Biochemist: The target is the transcriptional regulator MntR from Coriobacteriia, with this sequence: MRGDTDASCYPRSRTPTKSSEDYLEAILVIRRLRGSCRNVDIAERLGRSKPSVTKALSNLAAAGLVQMSGHDVHLTEEGERAASAALERHRFFERLLVETASAEA

The starting design is a 74-residue minibinder: SDLAELAKYRGTFYRLFKPGISEYLAYRRRAEGRVSAAEQRRFARESFTTVYNRVRGRDPEFARLMLELIRRAQ

The two are predicted to dock like this:
Amino acid sequence: MRGDTDASCYPRSRTPTKSSEDYLEAILVIRRLRGSCRNVDIAERLGRSKPSVTKALSNLAAAGLVQMSGHDVHLTEEGERAASAALERHRFFERLLVETASAEA
Amino acid sequence: SDLAELAKYRGTFYRLFKPGISEYLAYRRRAEGRVSAAEQRRFARESFTTVYNRVRGRDPEFARLMLELIRRAQ
């Protein structure tokens, strides 16, 4: 944990450090790189335990975002849209931060 | 430098910043990508200020880093 600060310390919702967005993004990237995706791949990428990944995937499946085909984790059509949107937001944030940090006052 | 220490707040920063990004990207899509650099800097300043207001009084180091980002986004 970086310092004593995270989003859950502020007067707001109890947002987990690894959000649904992080899982969807991970699945999208893994599938693009390898053509398949297993729980262990997600766990390794996100630094989470396999039980945590299984629980998160169950929640995402219940939400209609993920579908299991045997041991292969797939994004549904809605899941792909959500994952792509999450990736776009994350990339925009990183670019904006880099650009701002590079600016001289 | 001051901004190197943002690395330890990056995840939290993103989560606090994310709602503003969603609205901005929706706006940019409606404008078909025609958003000036000045408009983007204004968005950045306003969004960094929103994050600053969420962390002030709770995390002085994070708040100080946010003020520096606001200054650089002028």

Where do they meet?

Structural biologist: Every structure and binding outcome here is predicted rather than measured. The binder's three helices cover a helical stretch of the target bearing the hydrophobic residues F92, F93, L96 and L97, followed by T100 and A101. Around this patch, target E21, E88 and E94 form salt bridges with binder K18, R29 and R10, respectively. A target loop also presents Y10 to the binder.

Biochemist: What does A44S do in the binder's second helix?

Structural biologist: Predicted binding is far weaker. A44 rests against target L96, and with serine the model cannot place the binder confidently. The size change is small, so the likely cost is putting a hydroxyl into a hydrophobic contact. The starting design remains the running best.

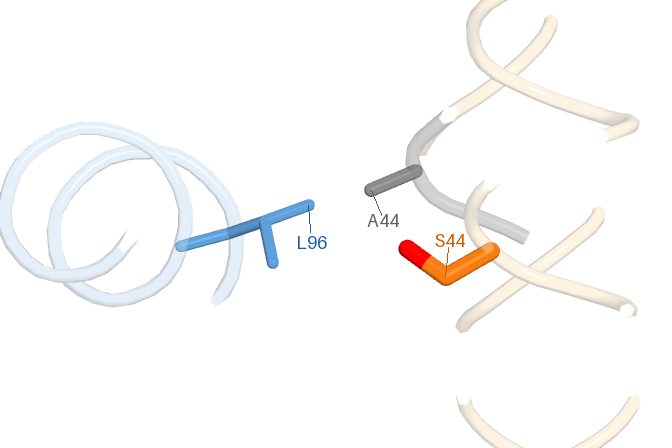
A44S beside target L96, with the mutant laid onto the earlier pose, the old side chain gray, the new one orange and the target blue. Dashes in these pictures mark polar contacts in a single prediction; some don't hold up in repeat predictions, and the text doesn't count them.

Biochemist: How about Y14I in the first helix, with L69A and R72L in the third?

Structural biologist: This mutant is much less likely to bind, by the model, and is dropped. Originally, Y14 lies against target H90 and F93, L69 meets L97 and T100, and R72 touches T100 while hydrogen bonding to the backbone of A101. The mutant has no reliable pose. It probably sacrifices both packing and a polar anchor, but I cannot single out one substitution.

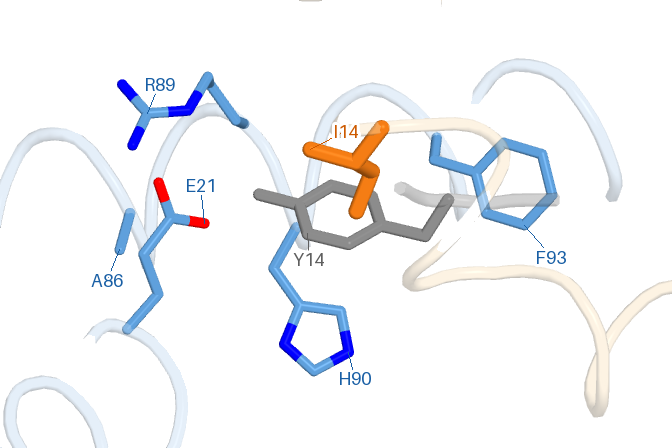
Y14I with target E21, A86, R89, H90 and F93.

Biochemist: What happens with D2L, near the binder's N terminus?

Structural biologist: Predicted binding is stronger. Aspartate has no stable partner, whereas leucine reaches target A101. Binder L3 also gains contacts with target L97 and V98, and binder R10 with L97. Replacing a charge with a nonpolar side chain seems to extend the hydrophobic interface. This becomes the running best.

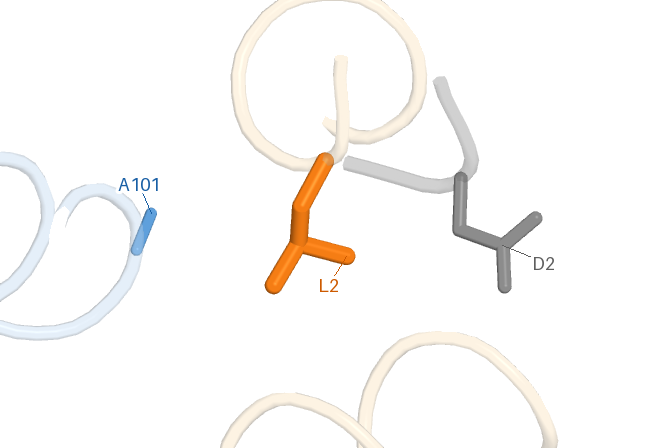
D2L near target A101, with the old binder laid onto the new pose.

Biochemist: Suppose we add F13I and Y24F in the first helix and F48Y in the second.

Structural biologist: The modelled interaction gets stronger, and all three carry forward. I13 keeps the contact with target F93 but gives up L97, while F24 sits against target F92 as the tyrosine does. Position 48 goes from touching target L96 and T100 to touching L97 and T100, with a new hydrogen bond to T100. Tyrosine plausibly suits this boundary between nonpolar and polar surface, though this mutant does not separate the contributions.

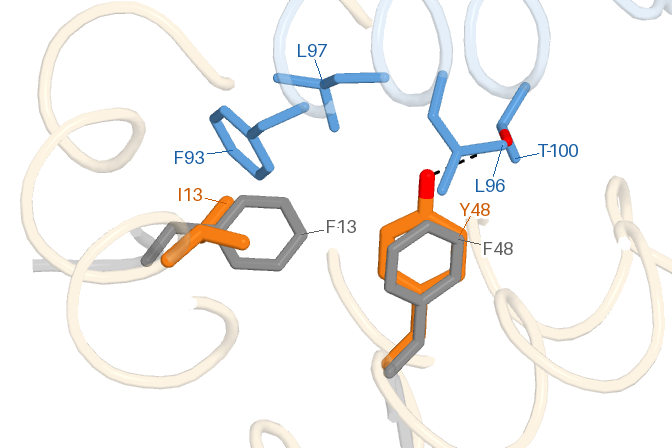
F48Y and F13I with target F93, L96, L97 and T100, the old binder laid onto the new pose.

Biochemist: And L6F, R10N and F62W together?

Structural biologist: Predicted binding is sharply reduced, so none is kept. In the first helix, F6 presses on target L97, which leucine only grazes, while N10 trades arginine's salt bridge to target E94 for a hydrogen bond and no longer reaches L97. In the third helix, W62 loses phenylalanine's contact with target Y10. The lost charge pair or poorly accommodated larger rings could be responsible.

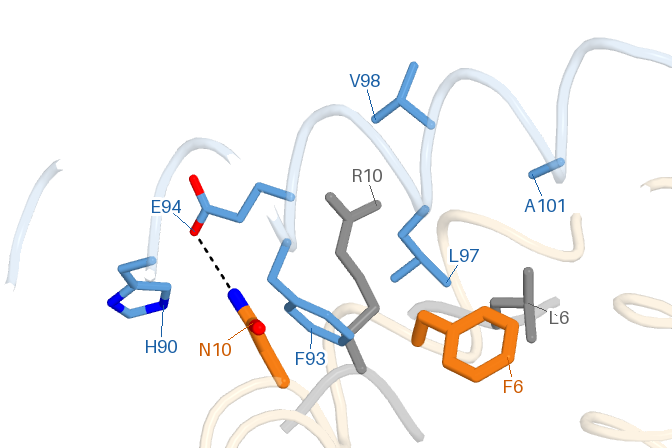
R10N and L6F with target H90, F93, E94, L97, V98 and A101.

Biochemist: What comes of T12V, R15S and R58H?

Structural biologist: Predicted binding is essentially unchanged, and the running best stands. In the first helix, V12 only brushes target Y10, where threonine makes fuller contact, and position 15 has no steady partner either way. In the binder's loop, H58 loses arginine's hydrogen bond to the backbone of target C9, which suggests that bond contributes little.

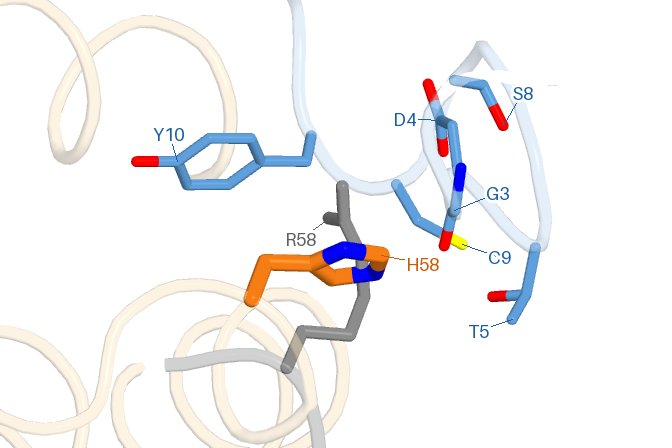
R58H with target residues including S8, C9 and Y10.

Biochemist: What if two of those positions change differently, as R15D and R58W?

Structural biologist: The pair is predicted to be harmless, with no gain to carry forward. D15, like arginine, makes no lasting contact. W58 exchanges the bond to target C9 for packing against Y10 and P11, and binder D59 also meets Y10. Extra contact with this target loop apparently brings little.

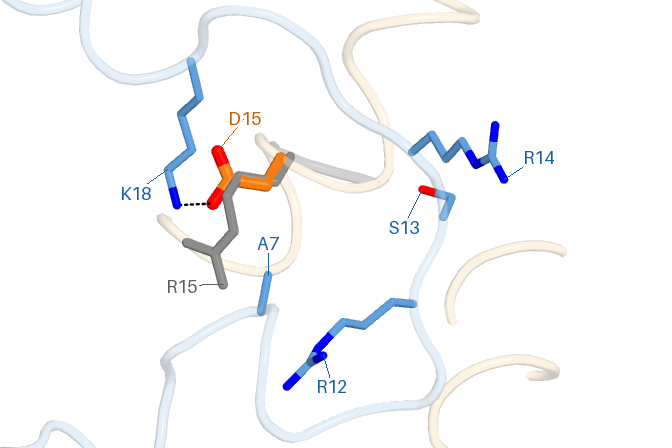
R15D with target A7, R12, S13, R14 and K18.

Biochemist: How does F24V fare alone?

Structural biologist: The modelled interaction gets weaker, so F24 stays. Both side chains touch target F92, so the contact partner alone does not explain it. Valine probably covers less of that ring, and its branched side chain is also less favorable in a helix.

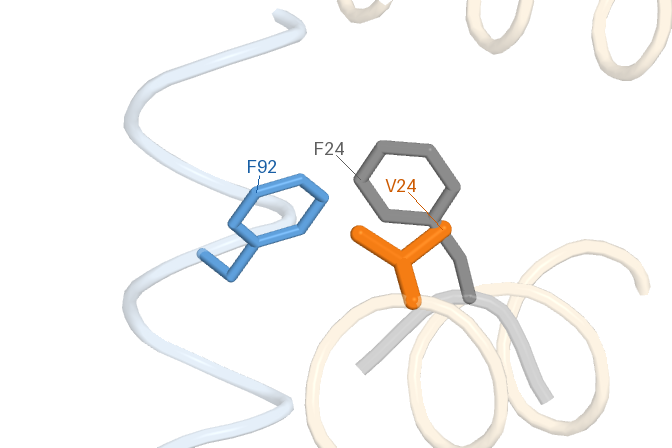
F24V beside target F92.

Biochemist: What about R15E with F17M, both in the first helix?

Structural biologist: Predicted binding is improved, making this the running best. E15 just grazes target A7, where arginine has no steady contact, and M17 retains phenylalanine's contact with target F93. Elsewhere, binder K18 gains packing against target E21, while binder Y48 loses target L97. Flexible methionine may fit against F93 more comfortably than a rigid ring, but the two substitutions arrive together.

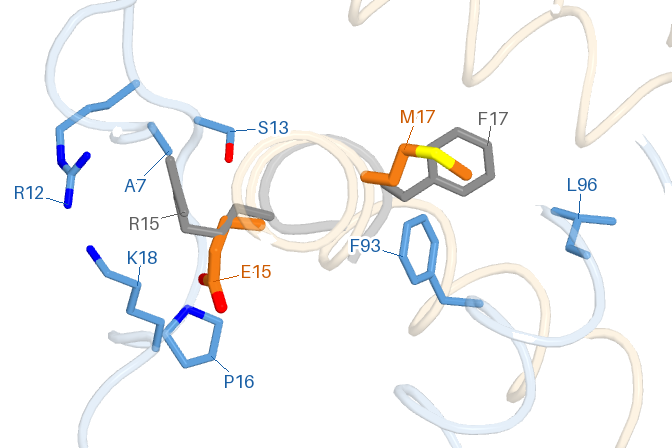
R15E and F17M with target residues including A7, F93 and L96.

Biochemist: What is the effect of R58M in the binder's loop?

Structural biologist: The mutant is about as likely to bind, by the model. In the running best, R58 lies against target Y10, and methionine touches both Y10 and P11. As with tryptophan, the added contact brings no evident benefit, and R58 is retained.

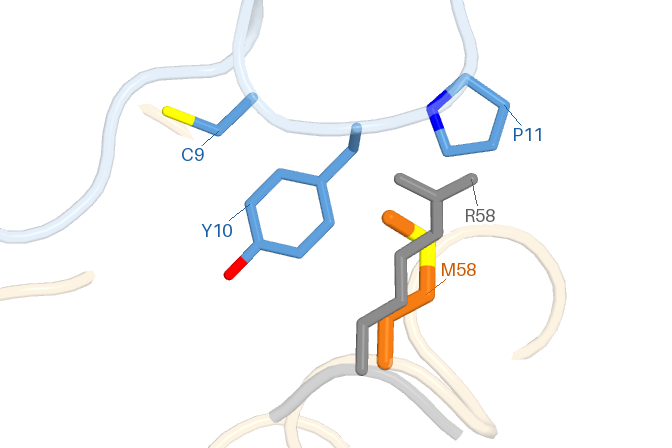
R58M with target C9, Y10 and P11.

Biochemist: And L6T, early in the first helix?

Structural biologist: It is predicted to be harmless, though it is not adopted. Leucine only skims target L97 and A101, and threonine skims L97 alone. There seems to be little packing to lose here.

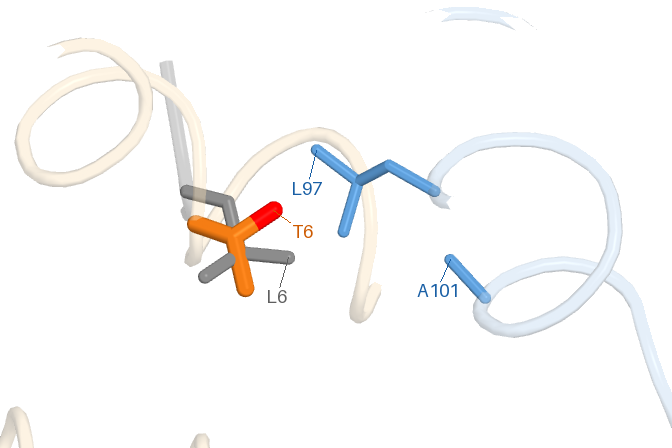
L6T with target L97 and A101.

Biochemist: Where does K18Y with V55L leave things?

Structural biologist: Predicted binding is weaker, and both are set aside. Y18 contacts target E21 and R89 but cannot reproduce lysine's salt bridge to E21. In the second helix, L55 loses valine's contact with target Y10, and binder D59 and F62 let go of Y10 too. The missing charge pair is a plausible cause, although its effect is not isolated.

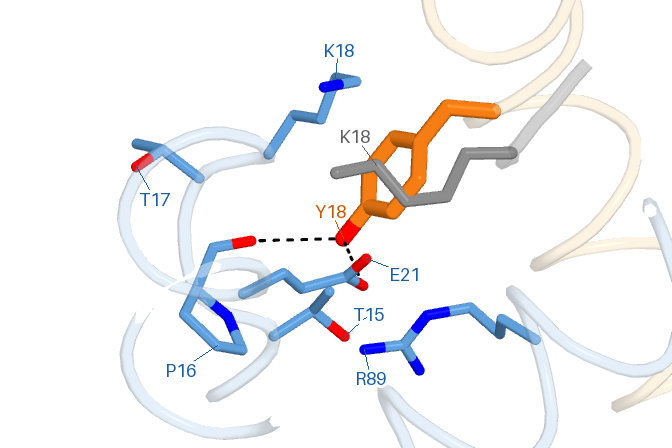
Binder K18Y with target residues including E21 and R89.

Biochemist: What do P19D and A31R do?

Structural biologist: The modelled interaction stays about the same, so the running best holds. Both positions are in the first helix, and neither engages the target before or after. Binder Y14 gains a hydrogen bond to target R89, while binder D59 and F62 lose target Y10. These changes may be minor or may offset each other.

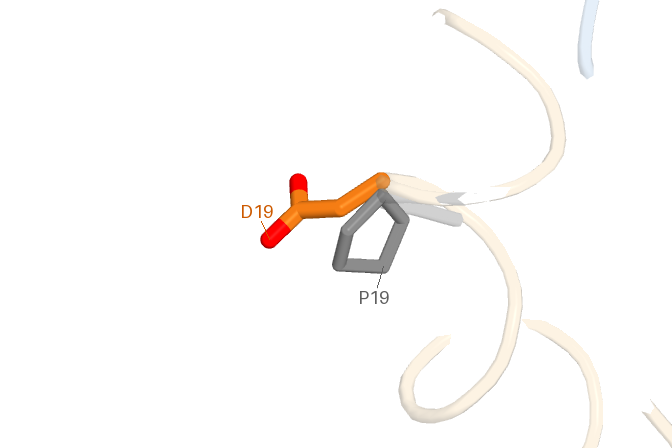
P19D, with the old binder laid onto the new pose and no target residue close enough to draw.

Biochemist: What if F24Y restores the starting tyrosine?

Structural biologist: Predicted binding is effectively unchanged, and F24 remains. Either ring lies against target F92. Together with the valine result, this suggests that a broad aromatic side chain matters and the hydroxyl does not. It also points toward F13I, F48Y or both as the source of their shared gain with Y24F.

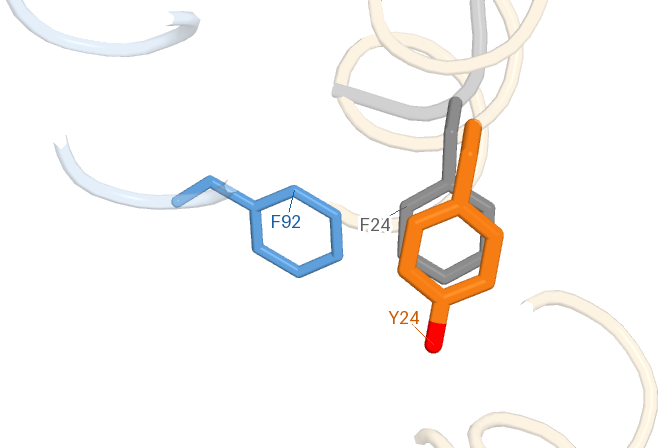
F24Y beside target F92.

Biochemist: How does the charge reversal E15K turn out?

Structural biologist: It makes little difference to predicted binding and is not kept. Lysine loses the light touch on target A7, and binder V55, D59 and F62 lose target Y10. Position 15 appears indifferent to charge, which makes F17M the likelier contributor in its pairing with R15E.

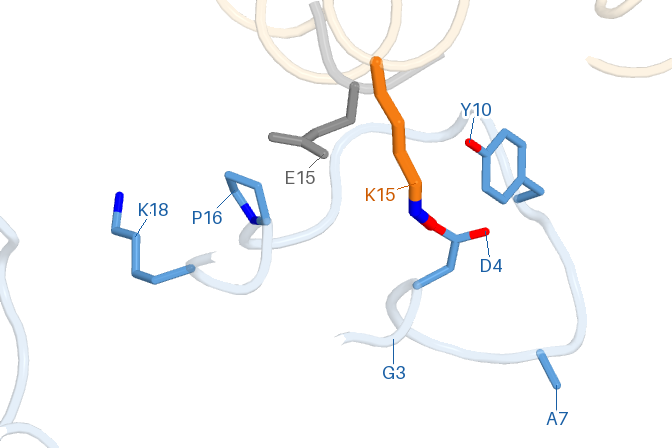
E15K with target G3, D4, A7, Y10, P16 and K18.

Biochemist: What about D59S in the binder's loop?

Structural biologist: Predicted binding holds roughly level, so D59 stays. Serine loses aspartate's hydrogen bond to target Y10, the pose shifts, and binder V55 and F62 also part from Y10. Those contacts again look dispensable.

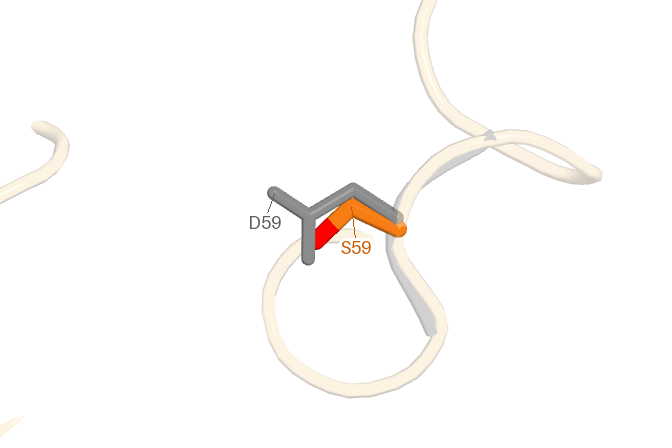
D59S, with the old binder laid onto the new pose and no target residue near enough to show.

Biochemist: Which design comes out best overall?

Structural biologist: The one carrying D2L, F13I, R15E, F17M, Y24F and F48Y. Its predicted binding is far stronger than the starting design's, and its interface is modelled with confidence.

Its sequence is: SLLAELAKYRGTIYELMKPGISEFLAYRRRAEGRVSAAEQRRFARESYTTVYNRVRGRDPEFARLMLELIRRAQ

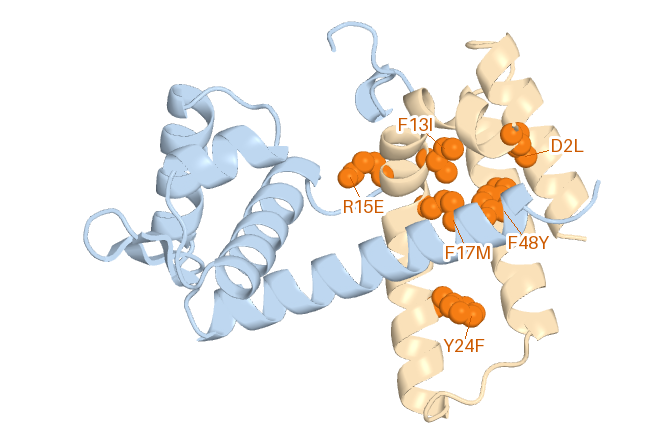
The whole final complex, with the target pale blue, the binder pale orange and side chains that differ from the start as orange spheres.

Biochemist: So what does this target want from a binder?

Structural biologist: The predictions favor nonpolar cover along the target helix from F92 to A101. Binder I13, Y14, M17 and I21 surround target F93, while F24, L25 and F43 meet target F92. Binder A44 faces target L96, and L2, L3 and L69 cover the end near target A101. Single substitutions support leucine at 2, an aromatic ring at 24 and alanine at 44. Support for methionine at 17 is indirect, and isoleucine at 13 shares its evidence with tyrosine at 48, which in this design hydrogen bonds to target T100 and the backbone of L96.

At the rim, the favored design pairs positive side chains with target glutamates, K18 with E21 and both R28 and R29 with E88, although none is tested alone. It also keeps R10 against target L97 and R72 bonded to the backbone of target A101. Binder positions 15, 19, 31, 58 and 59 tolerate the substitutions tried, and extra contact around target Y10 earns little.

The predictions argue against serine at 44 and valine at 24. They also disfavor the combinations that shorten Y14, L69 and R72, replace R10 while enlarging 6 and 62, or remove K18's charge while enlarging 55.